A protein surface made of helices and a short exposed loop poses a double chemical problem. Its nonpolar groups offer something to bury, but every polar group covered along with them loses its water and needs a new partner. The target here, a protein known as Antitoxin, presented such a site, with aromatic, small and charged residues close together, and the binder was a nanobody. All structures and effects on binding were computed rather than measured, and they may be mistaken.

The target sequence was: MGHQPPKGVQEAAQRARRWIDEGEAGDNFTDTGRERARQLANGEEVSDEVVKKMKNYFSRHAGDKDAEGFTQGGDGFPSPGRVAWDAWGGDPGERWVGTIDLDD

The starting nanobody was: QLQLVESGGGLVQAGGSMRLSCAASGSISDDALGWHRQAPGKQRELVAAIELDGYYYDDSVKGRFTISRDNTKNTVYLQMNSLKVEDTAVYYCARLEYFWVYTSYWGQGTQVTVSS

Backbone model:
């Protein structure tokens, strides 16, 4: 089943792509990370498997929000952790996948 | 400081098998580790990764490659079966972060050459 990323998710991923292209924390981004950001930035539907991965990512990485360079205005912004967060859809992505029930 | 040392590369005929090893200098229980490869004239690509909750495989290697780990030896393995000439590359062990989207450390690489 396909899930359409909301505009907020697309905008977060677009921001991550710009940071990666500009070299901000992007020298070591993987081809997998670039593809995730591209898919979400373009508003392409994502599968249940991708939604499951997003849920797992946000659950495990919620603590990254407190790390140096994550919040705009702080030293080291945007950190690799913030670029990754937005590549996965950012705060809108966390909220979005939280509304999707994958149980059958 | 984390060190990753690859071994097991070499020359193999197409259709053959090879096992790469990546020995870590410390515990890897919680780390996401994986393998990148870079063929001549190509960009580096993530081939496989492993962490506590899952695996990643590039579509080009699914069903042929298996990533595994032995936490008692702090070692990650890449078992490569049904090798193709297109698999020829330098293979790098790597520490991965943020669900495999970022590489925080690279090994020195080991050459795999698949001949027809």
């Amino acid at each position: 089943m396909g899930h359409q990323p909301p505009k907020g998710v697309q905008e977060a991923a677009q921001r991550a792509r710009r940071w990666i292209d500009e070299g901000e924390a992007g020298d070591n981004f993987t081809d997998t990370g670039r593809e995730r950001a591209r898919q979400l930035a373009n508003g392409e539907e994502v599968s249940d498997e991708v939604v499951k991965k997003m849920k797992n990512y946000f659950s495990r990485h919620a603590g990254d929000k407190d790390a140096e360079g994550f919040t705009q205005g702080g030293d080291g912004f945007p950190s690799p952790g913030r670029v990754a967060w937005d590549a996965w859809g950012g705060d809108p992505g966390e909220r979005w996948v939280g509304t999707i029930d994958l149980d059958d | 400081q984390l060190q990753l040392v690859e071994s097991g590369g070499g020359l193999v005929q197409a259709g053959g098998s090879m096992r790469l090893s990546c020995a870590a200098s410390g515990s890897i229980s919680d780390d996401a580790l994986g393998w990148h490869r870079q063929a001549p004239g190509k960009q580096r690509e993530l081939v496989a990764a492993i962490e506590l909750d899952g695996y990643y495989y590039d579509d080009s290697v699914k069903g042929r490659f298996t990533i595994s780990r032995d936490n008692t030896k702090n070692t990650v393995y890449l078992q490569m079966n049904s090798l193709k000439v297109e698999d020829t590359a330098v293979y790098y062990c790597a520490r991965l972060e943020y669900f495999w989207v970022y590489t925080s450390y690279w090994g020195q690489g080991t050459q795999v050459t698949v001949s027809s």

Residues are numbered sequentially along each chain, not by an antibody scheme. In the starting model, binder residues 98 to 103 of the third complementarity-determining loop, CDR3, lay against the target, with further contacts from CDR2 and the framework. Each variant was made from, and compared with, the best design up to that point, called the working design.

Taken together, the CDR3 swaps Tyr98Ile/Val101Phe appeared to disfavor predicted binding strongly. Binder Tyr98 had rested against target Pro80, Gly81 and Ala84, while Val101 had touched target Phe29, Gly33, Ala84 and Trp88. The variant could not be placed reliably on the target. Lost aromatic surface at 98 and crowding at 101 were both plausible causes, and the starting design was retained.

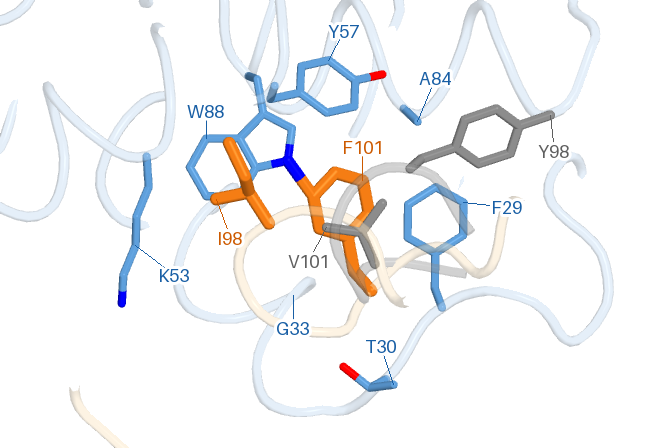
Tyr98Ile/Val101Phe, with old side chains in gray, new ones in orange, and target residues including Phe29, Gly33, Ala84 and Trp88 in blue. Here and below, any dashes link polar atoms that lie close in one sampled model; the description keeps to bonds found in a majority of the models.

In the Thr103Ala variant, predicted binding was far stronger than in the working design. This CDR3 residue kept its main-chain hydrogen bond to the backbone of target Asn28 and gained further hydrogen bonding to that residue. In the framework, His36 now bonded to target Asp31 and Trp106 to the backbone of target Asp27, while Glu45 no longer lay near the like charge of Asp31. Binder Tyr56 gave up its bond to target Thr32. Removing a branched side chain may have let the nanobody settle more favorably, and the swap was carried forward.

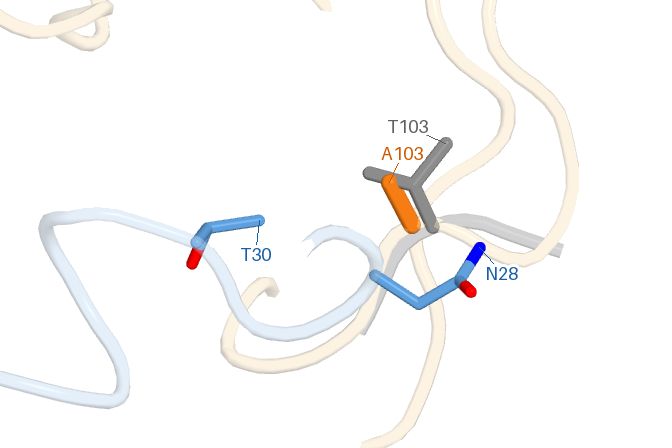
Thr103Ala beside target Asn28 and Thr30.

The binder with Asp31Leu/Phe99Leu was a stronger predicted hit than the working design. The binder's own residue 31, in CDR1, made no persistent contact before or after. In CDR3, Leu99 kept the contacts of Phe99 with target Tyr57 and Trp88, and exchanged those with Asn56 and Arg60 for Lys53. Leucine may have fitted this aromatic surface better, but neither swap was tested alone, so the credit could not be assigned. Both entered the working design.

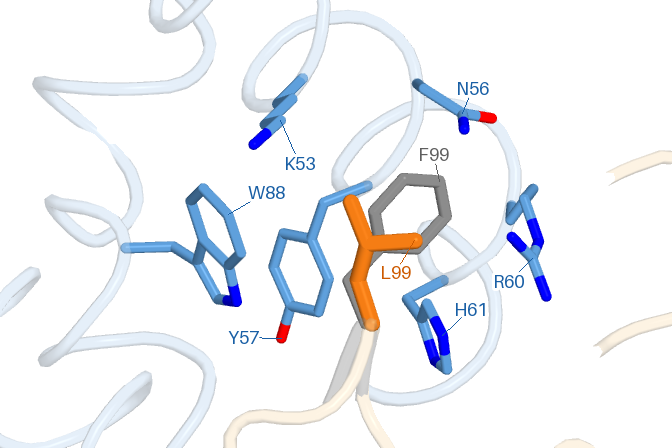
Phe99Leu among target Lys53, Asn56, Tyr57, Arg60, His61 and Trp88.

When Val101Gly was introduced, the computed verdict for binding was severe impairment. The binder's valine had hydrogen-bonded through its backbone to target Thr30 and nestled against Gly33, Ala84 and Trp88. With glycine, no dependable complex emerged. Deleting the side chain probably left that nonpolar hollow empty and made the loop more flexible.

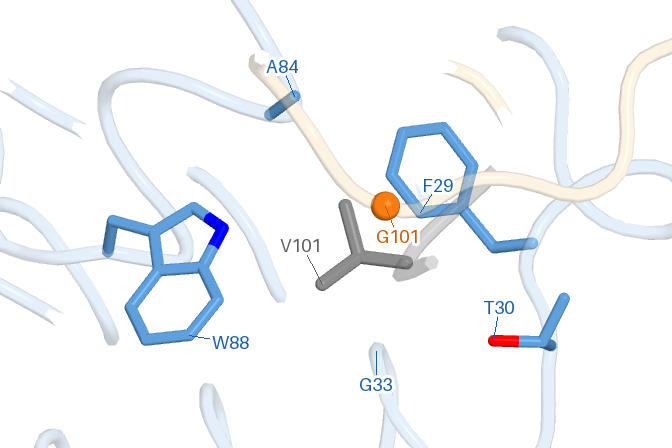
Val101Gly laid onto the earlier design's pose, with target Phe29, Thr30, Gly33, Ala84 and Trp88.

Taken on its own, Val101Thr appeared to disfavor modelled binding strongly. Threonine has nearly the shape of valine, with a hydroxyl in place of a methyl group. It preserved the backbone bonds to target Thr30 but lost contact with Ala84, and the framework bonds from His36 and Trp106 to target Asp31 and Asp27 disappeared. Shape alone therefore seemed insufficient, perhaps because a hydroxyl is costly to bury among nonpolar groups.

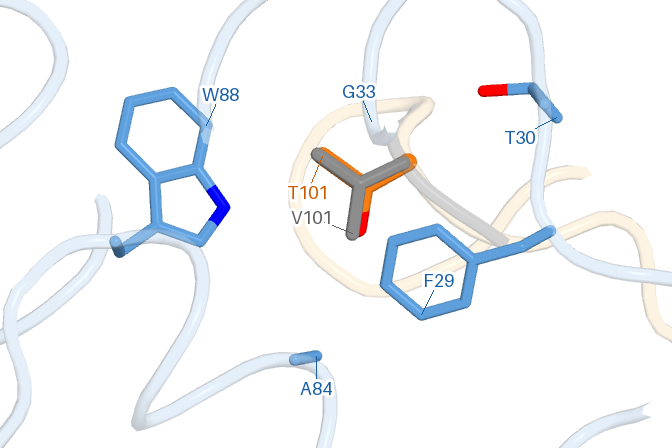
Val101Thr with target Phe29, Thr30, Gly33, Ala84 and Trp88.

In the Val101Leu variant, the expected hold on the target was far weaker than in the working design. Leucine reached target Phe29 and still met Gly33 and Trp88, but the Ala84 contact and the same framework bonds were lost. Since leucine is also nonpolar, the likely fault was its greater length and different branching. Val101 stayed.

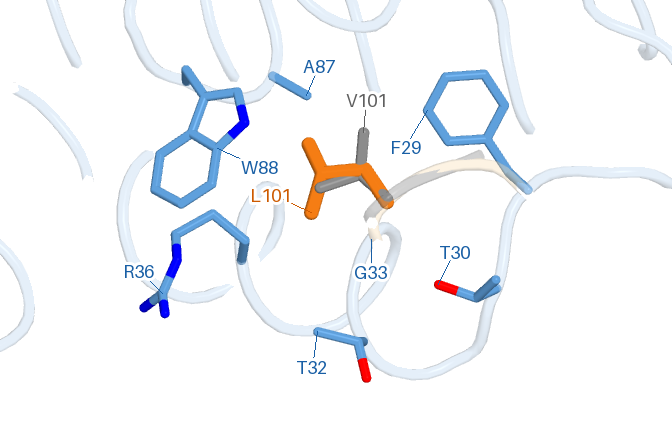
Val101Leu near target Phe29, Thr30, Gly33, Ala87 and Trp88.

The binder with Glu51Asn, in CDR2, was predicted to be a hit comparable to the working design. Glu51 had formed a salt bridge with target Arg60, whereas asparagine found no lasting partner. Nearby binder Asp53 took up a salt bridge with that arginine, which may explain why removing the charge made so little difference. The swap was not adopted.

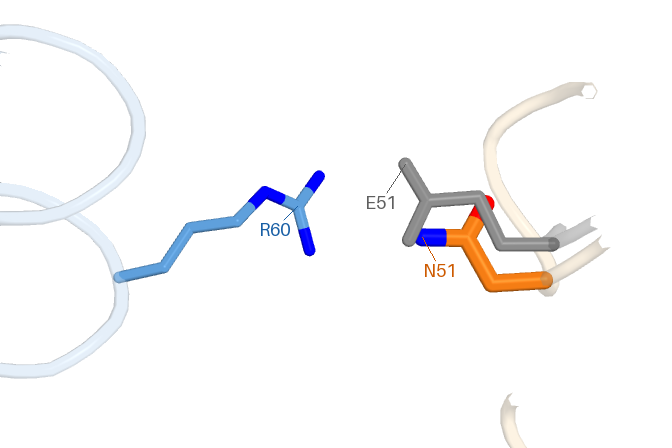
Glu51Asn beside target Arg60.

When Ala103Val was introduced, the prediction was a large impairment of binding. Backbone bonding to target Asn28 survived, but binder His36 lost target Asp31, and Trp106 switched from the backbone of target Asp27 to Asn28. Valine, like the original threonine, branches at its beta carbon. That both fared poorly suggested that bulk near the main chain mattered more here than polarity.

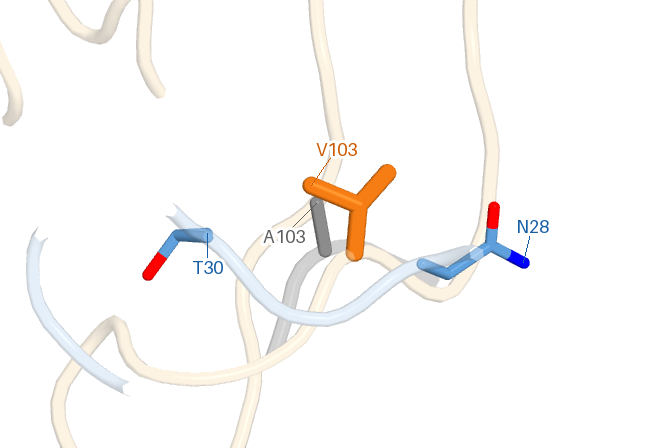
Ala103Val beside target Asn28 and Thr30.

Taken on its own, Trp100Tyr appeared to favor binding in the model. Both the old and the new CDR3 residue made a backbone hydrogen bond to target Thr30, and nothing changed elsewhere, so the contacts did not explain the gain. Tyr100 became part of the working design.

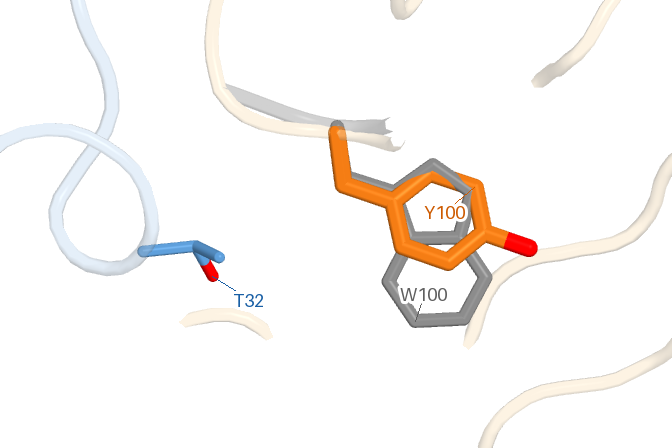
Trp100Tyr near target Thr32.

In the Tyr102Leu variant, computed binding was far weaker than in the working design. The ring of binder Tyr102 had lain against target Asn28, Phe29 and Pro80, spanning segments distant in sequence. The leucine variant had no well-defined position on the target. A shorter, branched side chain presumably could not replace that broad, flat surface.

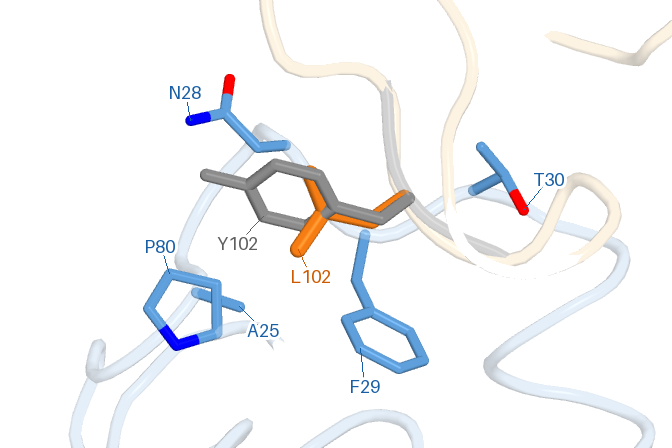
Tyr102Leu among target Ala25, Asn28, Phe29, Thr30 and Pro80.

The binder with Tyr98Thr/Tyr100Asn was a far weaker predicted hit than the working design. Tyr98 had by then covered target Tyr57, His61, Pro80, Gly81 and Ala84, while Tyr100 bonded through its backbone to target Thr30. No trustworthy arrangement was found for the variant. Threonine could hardly have covered the same area, although the simultaneous loss of the ring at 100 may also have contributed.

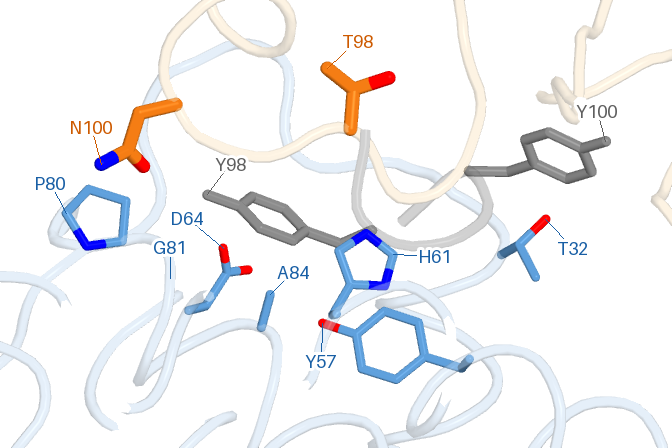
Tyr98Thr/Tyr100Asn with target residues including Thr32, Tyr57, His61, Pro80 and Ala84.

When Tyr100Phe was introduced, the modelled verdict for binding was essentially no change. The backbone bond to target Thr30 persisted, and the tyrosine hydroxyl therefore seemed dispensable at this position. The working design kept Tyr100.

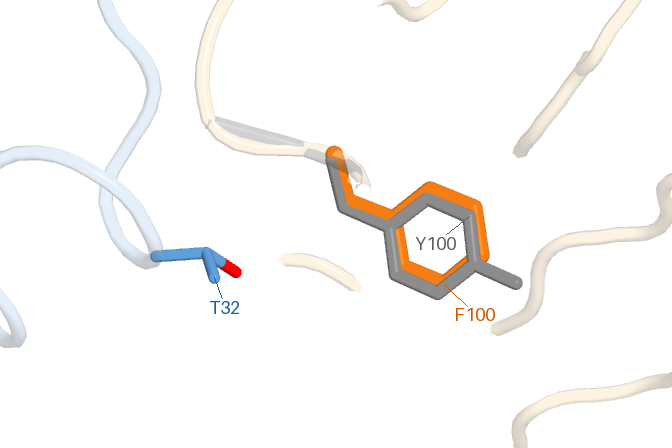
Tyr100Phe near target Thr32.

Taken on its own, Tyr102Phe appeared to disfavor predicted binding. The ring still touched target Asn28, Phe29 and Pro80 and added Ala25, but contacts shifted elsewhere. Binder His36 and Leu46 lost their bonds to target Asp31, which met Gln43 and Arg44 instead, and the salt bridge from Glu51 to target Arg60 broke. The penalty was smaller than with leucine, consistent with a role for the ring. The hydroxyl may have helped orient the binder, though it had no evident bonding partner, and Tyr102 was kept.

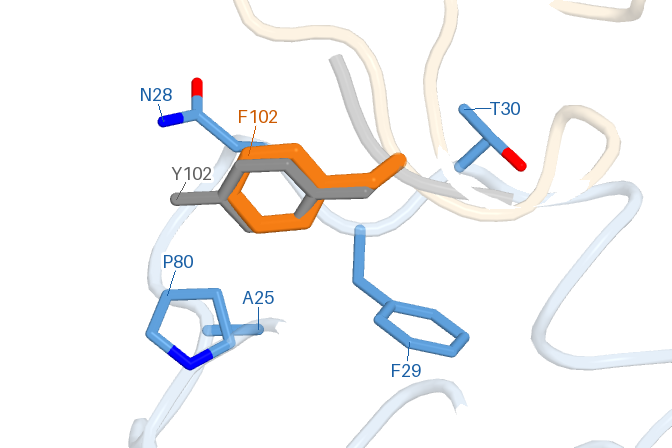
Tyr102Phe among target Ala25, Asn28, Phe29, Thr30 and Pro80.

In the Val101Asn variant, the association was predicted to be far weaker than in the working design. Asparagine maintained the backbone bonds to target Thr30 and touched Phe29 and Ala84, but no longer met Gly33 or Trp88. Binder His36 and Leu46 also lost their bonds to target Asp31. As with threonine, a polar group seemed poorly suited to the hollow.

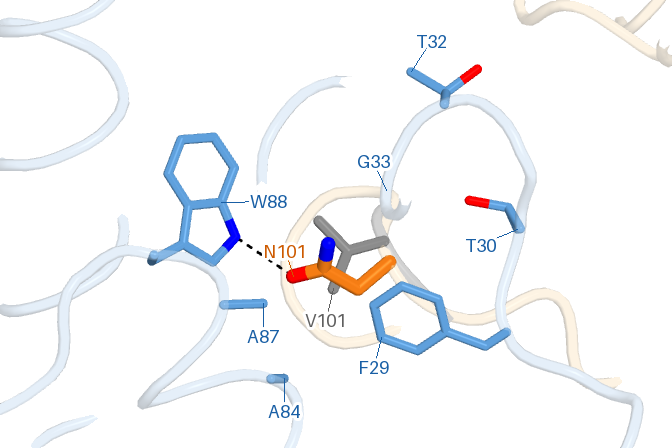
Val101Asn with target residues including Phe29, Thr30, Gly33, Ala84 and Trp88.

The binder with Tyr100Phe/Val101Asp was computed to be a far weaker hit than the working design. Both original residues had bonded through the backbone to target Thr30, but the variant gave no reliable complex. Because Tyr100Phe alone had been about neutral, the aspartate was the likely cause. Burying a carboxylate against target Gly33, Ala84 and Trp88 would strip it of water without supplying a countercharge.

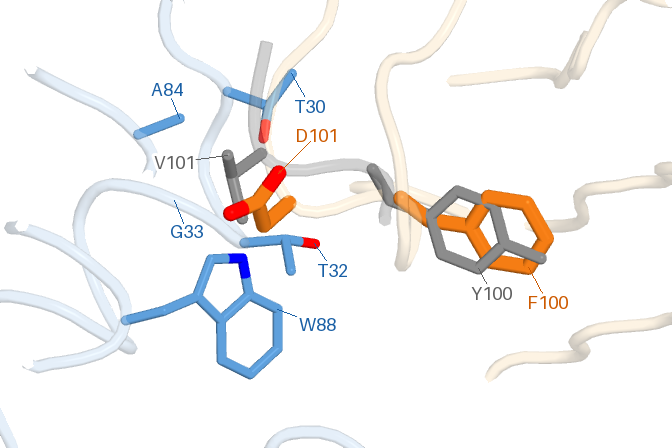
Tyr100Phe/Val101Asp laid onto the earlier design's pose, with target Thr30, Thr32, Gly33, Ala84 and Trp88.

When Ala103Val was introduced again, now alongside Tyr100, the predicted verdict was once more severe impairment. Valine kept only part of the backbone bonding to target Asn28. Binder His36 and Trp106 lost their bonds to target Asp31 and Asp27, and Glu45 came close to the negative charge of Asp31. This resembled the starting arrangement and supported the inference that a branched residue at 103 altered how the framework sat.

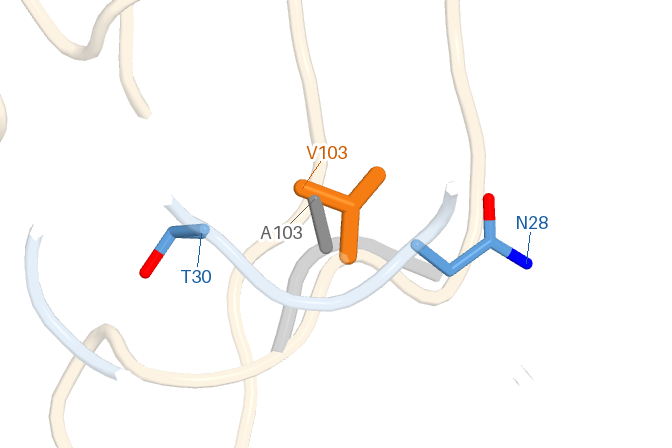
Ala103Val with target Asn28 and Thr30.

Taken on its own, Leu99Pro appeared to disfavor computed binding strongly. Proline retained contact with target Trp88 but did not reach Lys53 or Tyr57, and the His36 and Trp106 framework bonds were lost. Its compact ring restricts the main chain and removes an amide hydrogen, so loop distortion may have compounded the loss of nonpolar contact.

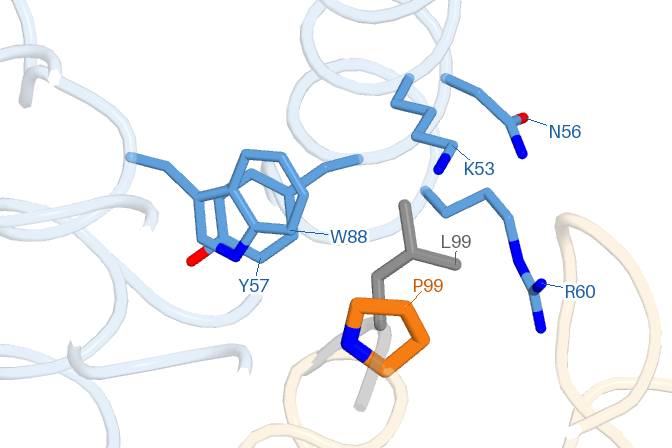
Leu99Pro among target Lys53, Asn56, Tyr57, Arg60 and Trp88.

In the Leu99Gly/Tyr100Glu variant, expected binding was far weaker than in the working design. The swaps removed the side chain that had leaned on target Lys53, Tyr57 and Trp88 and replaced the neighboring ring with a charge. The binder's placement became uncertain. Lost nonpolar surface, added flexibility or the new carboxylate could each have been responsible.

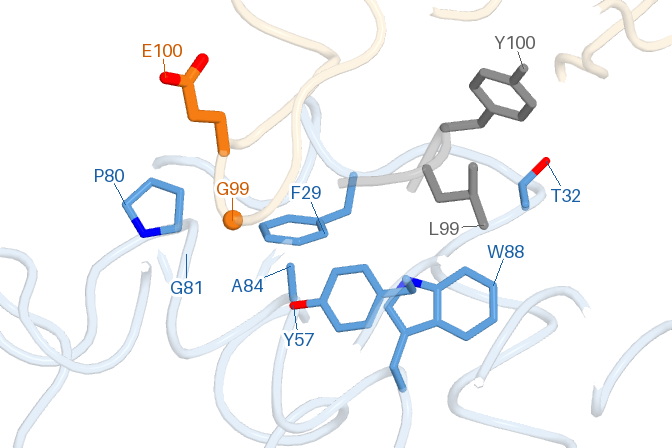
Leu99Gly/Tyr100Glu laid onto the earlier design's pose, with target residues including Thr32, Tyr57 and Trp88.

The binder with Leu99Tyr/Tyr102Met was a far weaker modelled hit than the working design. Tyr99 kept the contacts of leucine and added a hydrogen bond to target Asn56, while Met102 kept those of tyrosine and extended to target Ala25, Val83 and Ala84. However, binder Ala103 lost part of its bonding to target Asn28, and the His36 and Trp106 bonds disappeared. Wider local contact may have come at the expense of the overall fit, though neither swap could be blamed separately. Neither was kept.

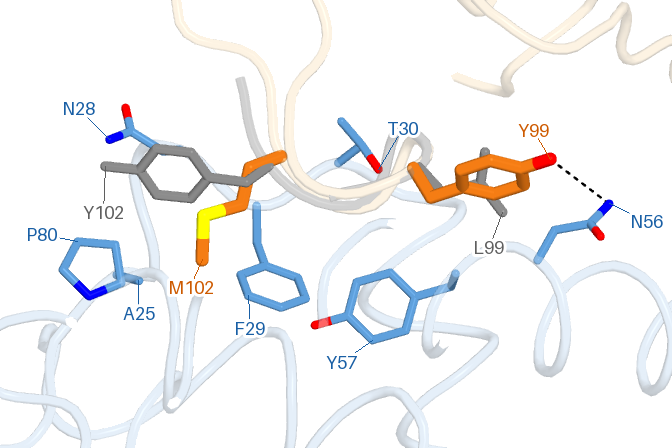
Leu99Tyr/Tyr102Met with target residues including Ala25, Asn28, Phe29, Asn56, Tyr57 and Pro80.

The best design overall carried Asp31Leu/Phe99Leu/Trp100Tyr/Thr103Ala. It was predicted to bind far better than the starting nanobody, and its interface was modelled with confidence.

Its sequence was: QLQLVESGGGLVQAGGSMRLSCAASGSISDLALGWHRQAPGKQRELVAAIELDGYYYDDSVKGRFTISRDNTKNTVYLQMNSLKVEDTAVYYCARLEYLYVYASYWGQGTQVTVSS

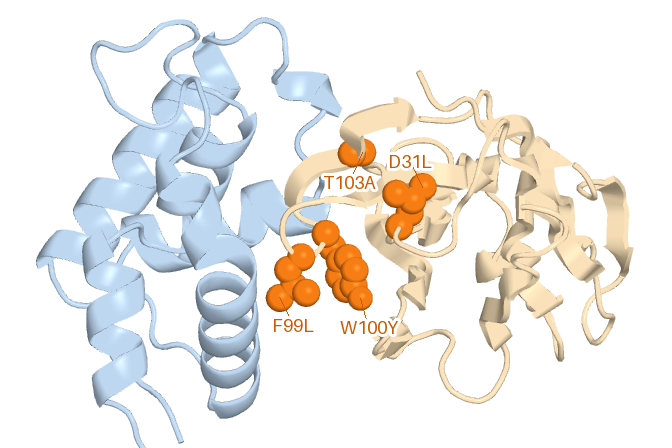
The whole final complex, with the target in pale blue, the binder in pale orange and the side chains that differ from the start as orange spheres.

The predictions favored a binder whose CDR3 backbone hydrogen-bonded to target Asn28 and Thr30 while closely fitted side chains covered the surrounding helices. Binder position 101 called for a compact, nonpolar valine against target Gly33, Ala84 and Trp88, and position 103 for a small, unbranched alanine. Tyrosine was preferred at 102, over target Asn28, Phe29 and Pro80, and either tyrosine or phenylalanine served at 100. Tyr98 and Leu99 covered the surface around target Tyr57 and Trp88, although the evidence for them came mostly from paired swaps.

Outside that loop, the favored arrangement offered an acidic CDR2 residue to target Arg60 and kept framework His36, Leu46 and Trp106 bonded to target Asp31 and Asp27. The predictions argued against glycine, larger or polar residues at 101, beta branching at 103, proline at 99 and loss of the ring at 102. They also gave reason to distrust extra contacts in the loop whenever these came with the loss of the framework's hydrogen bonds.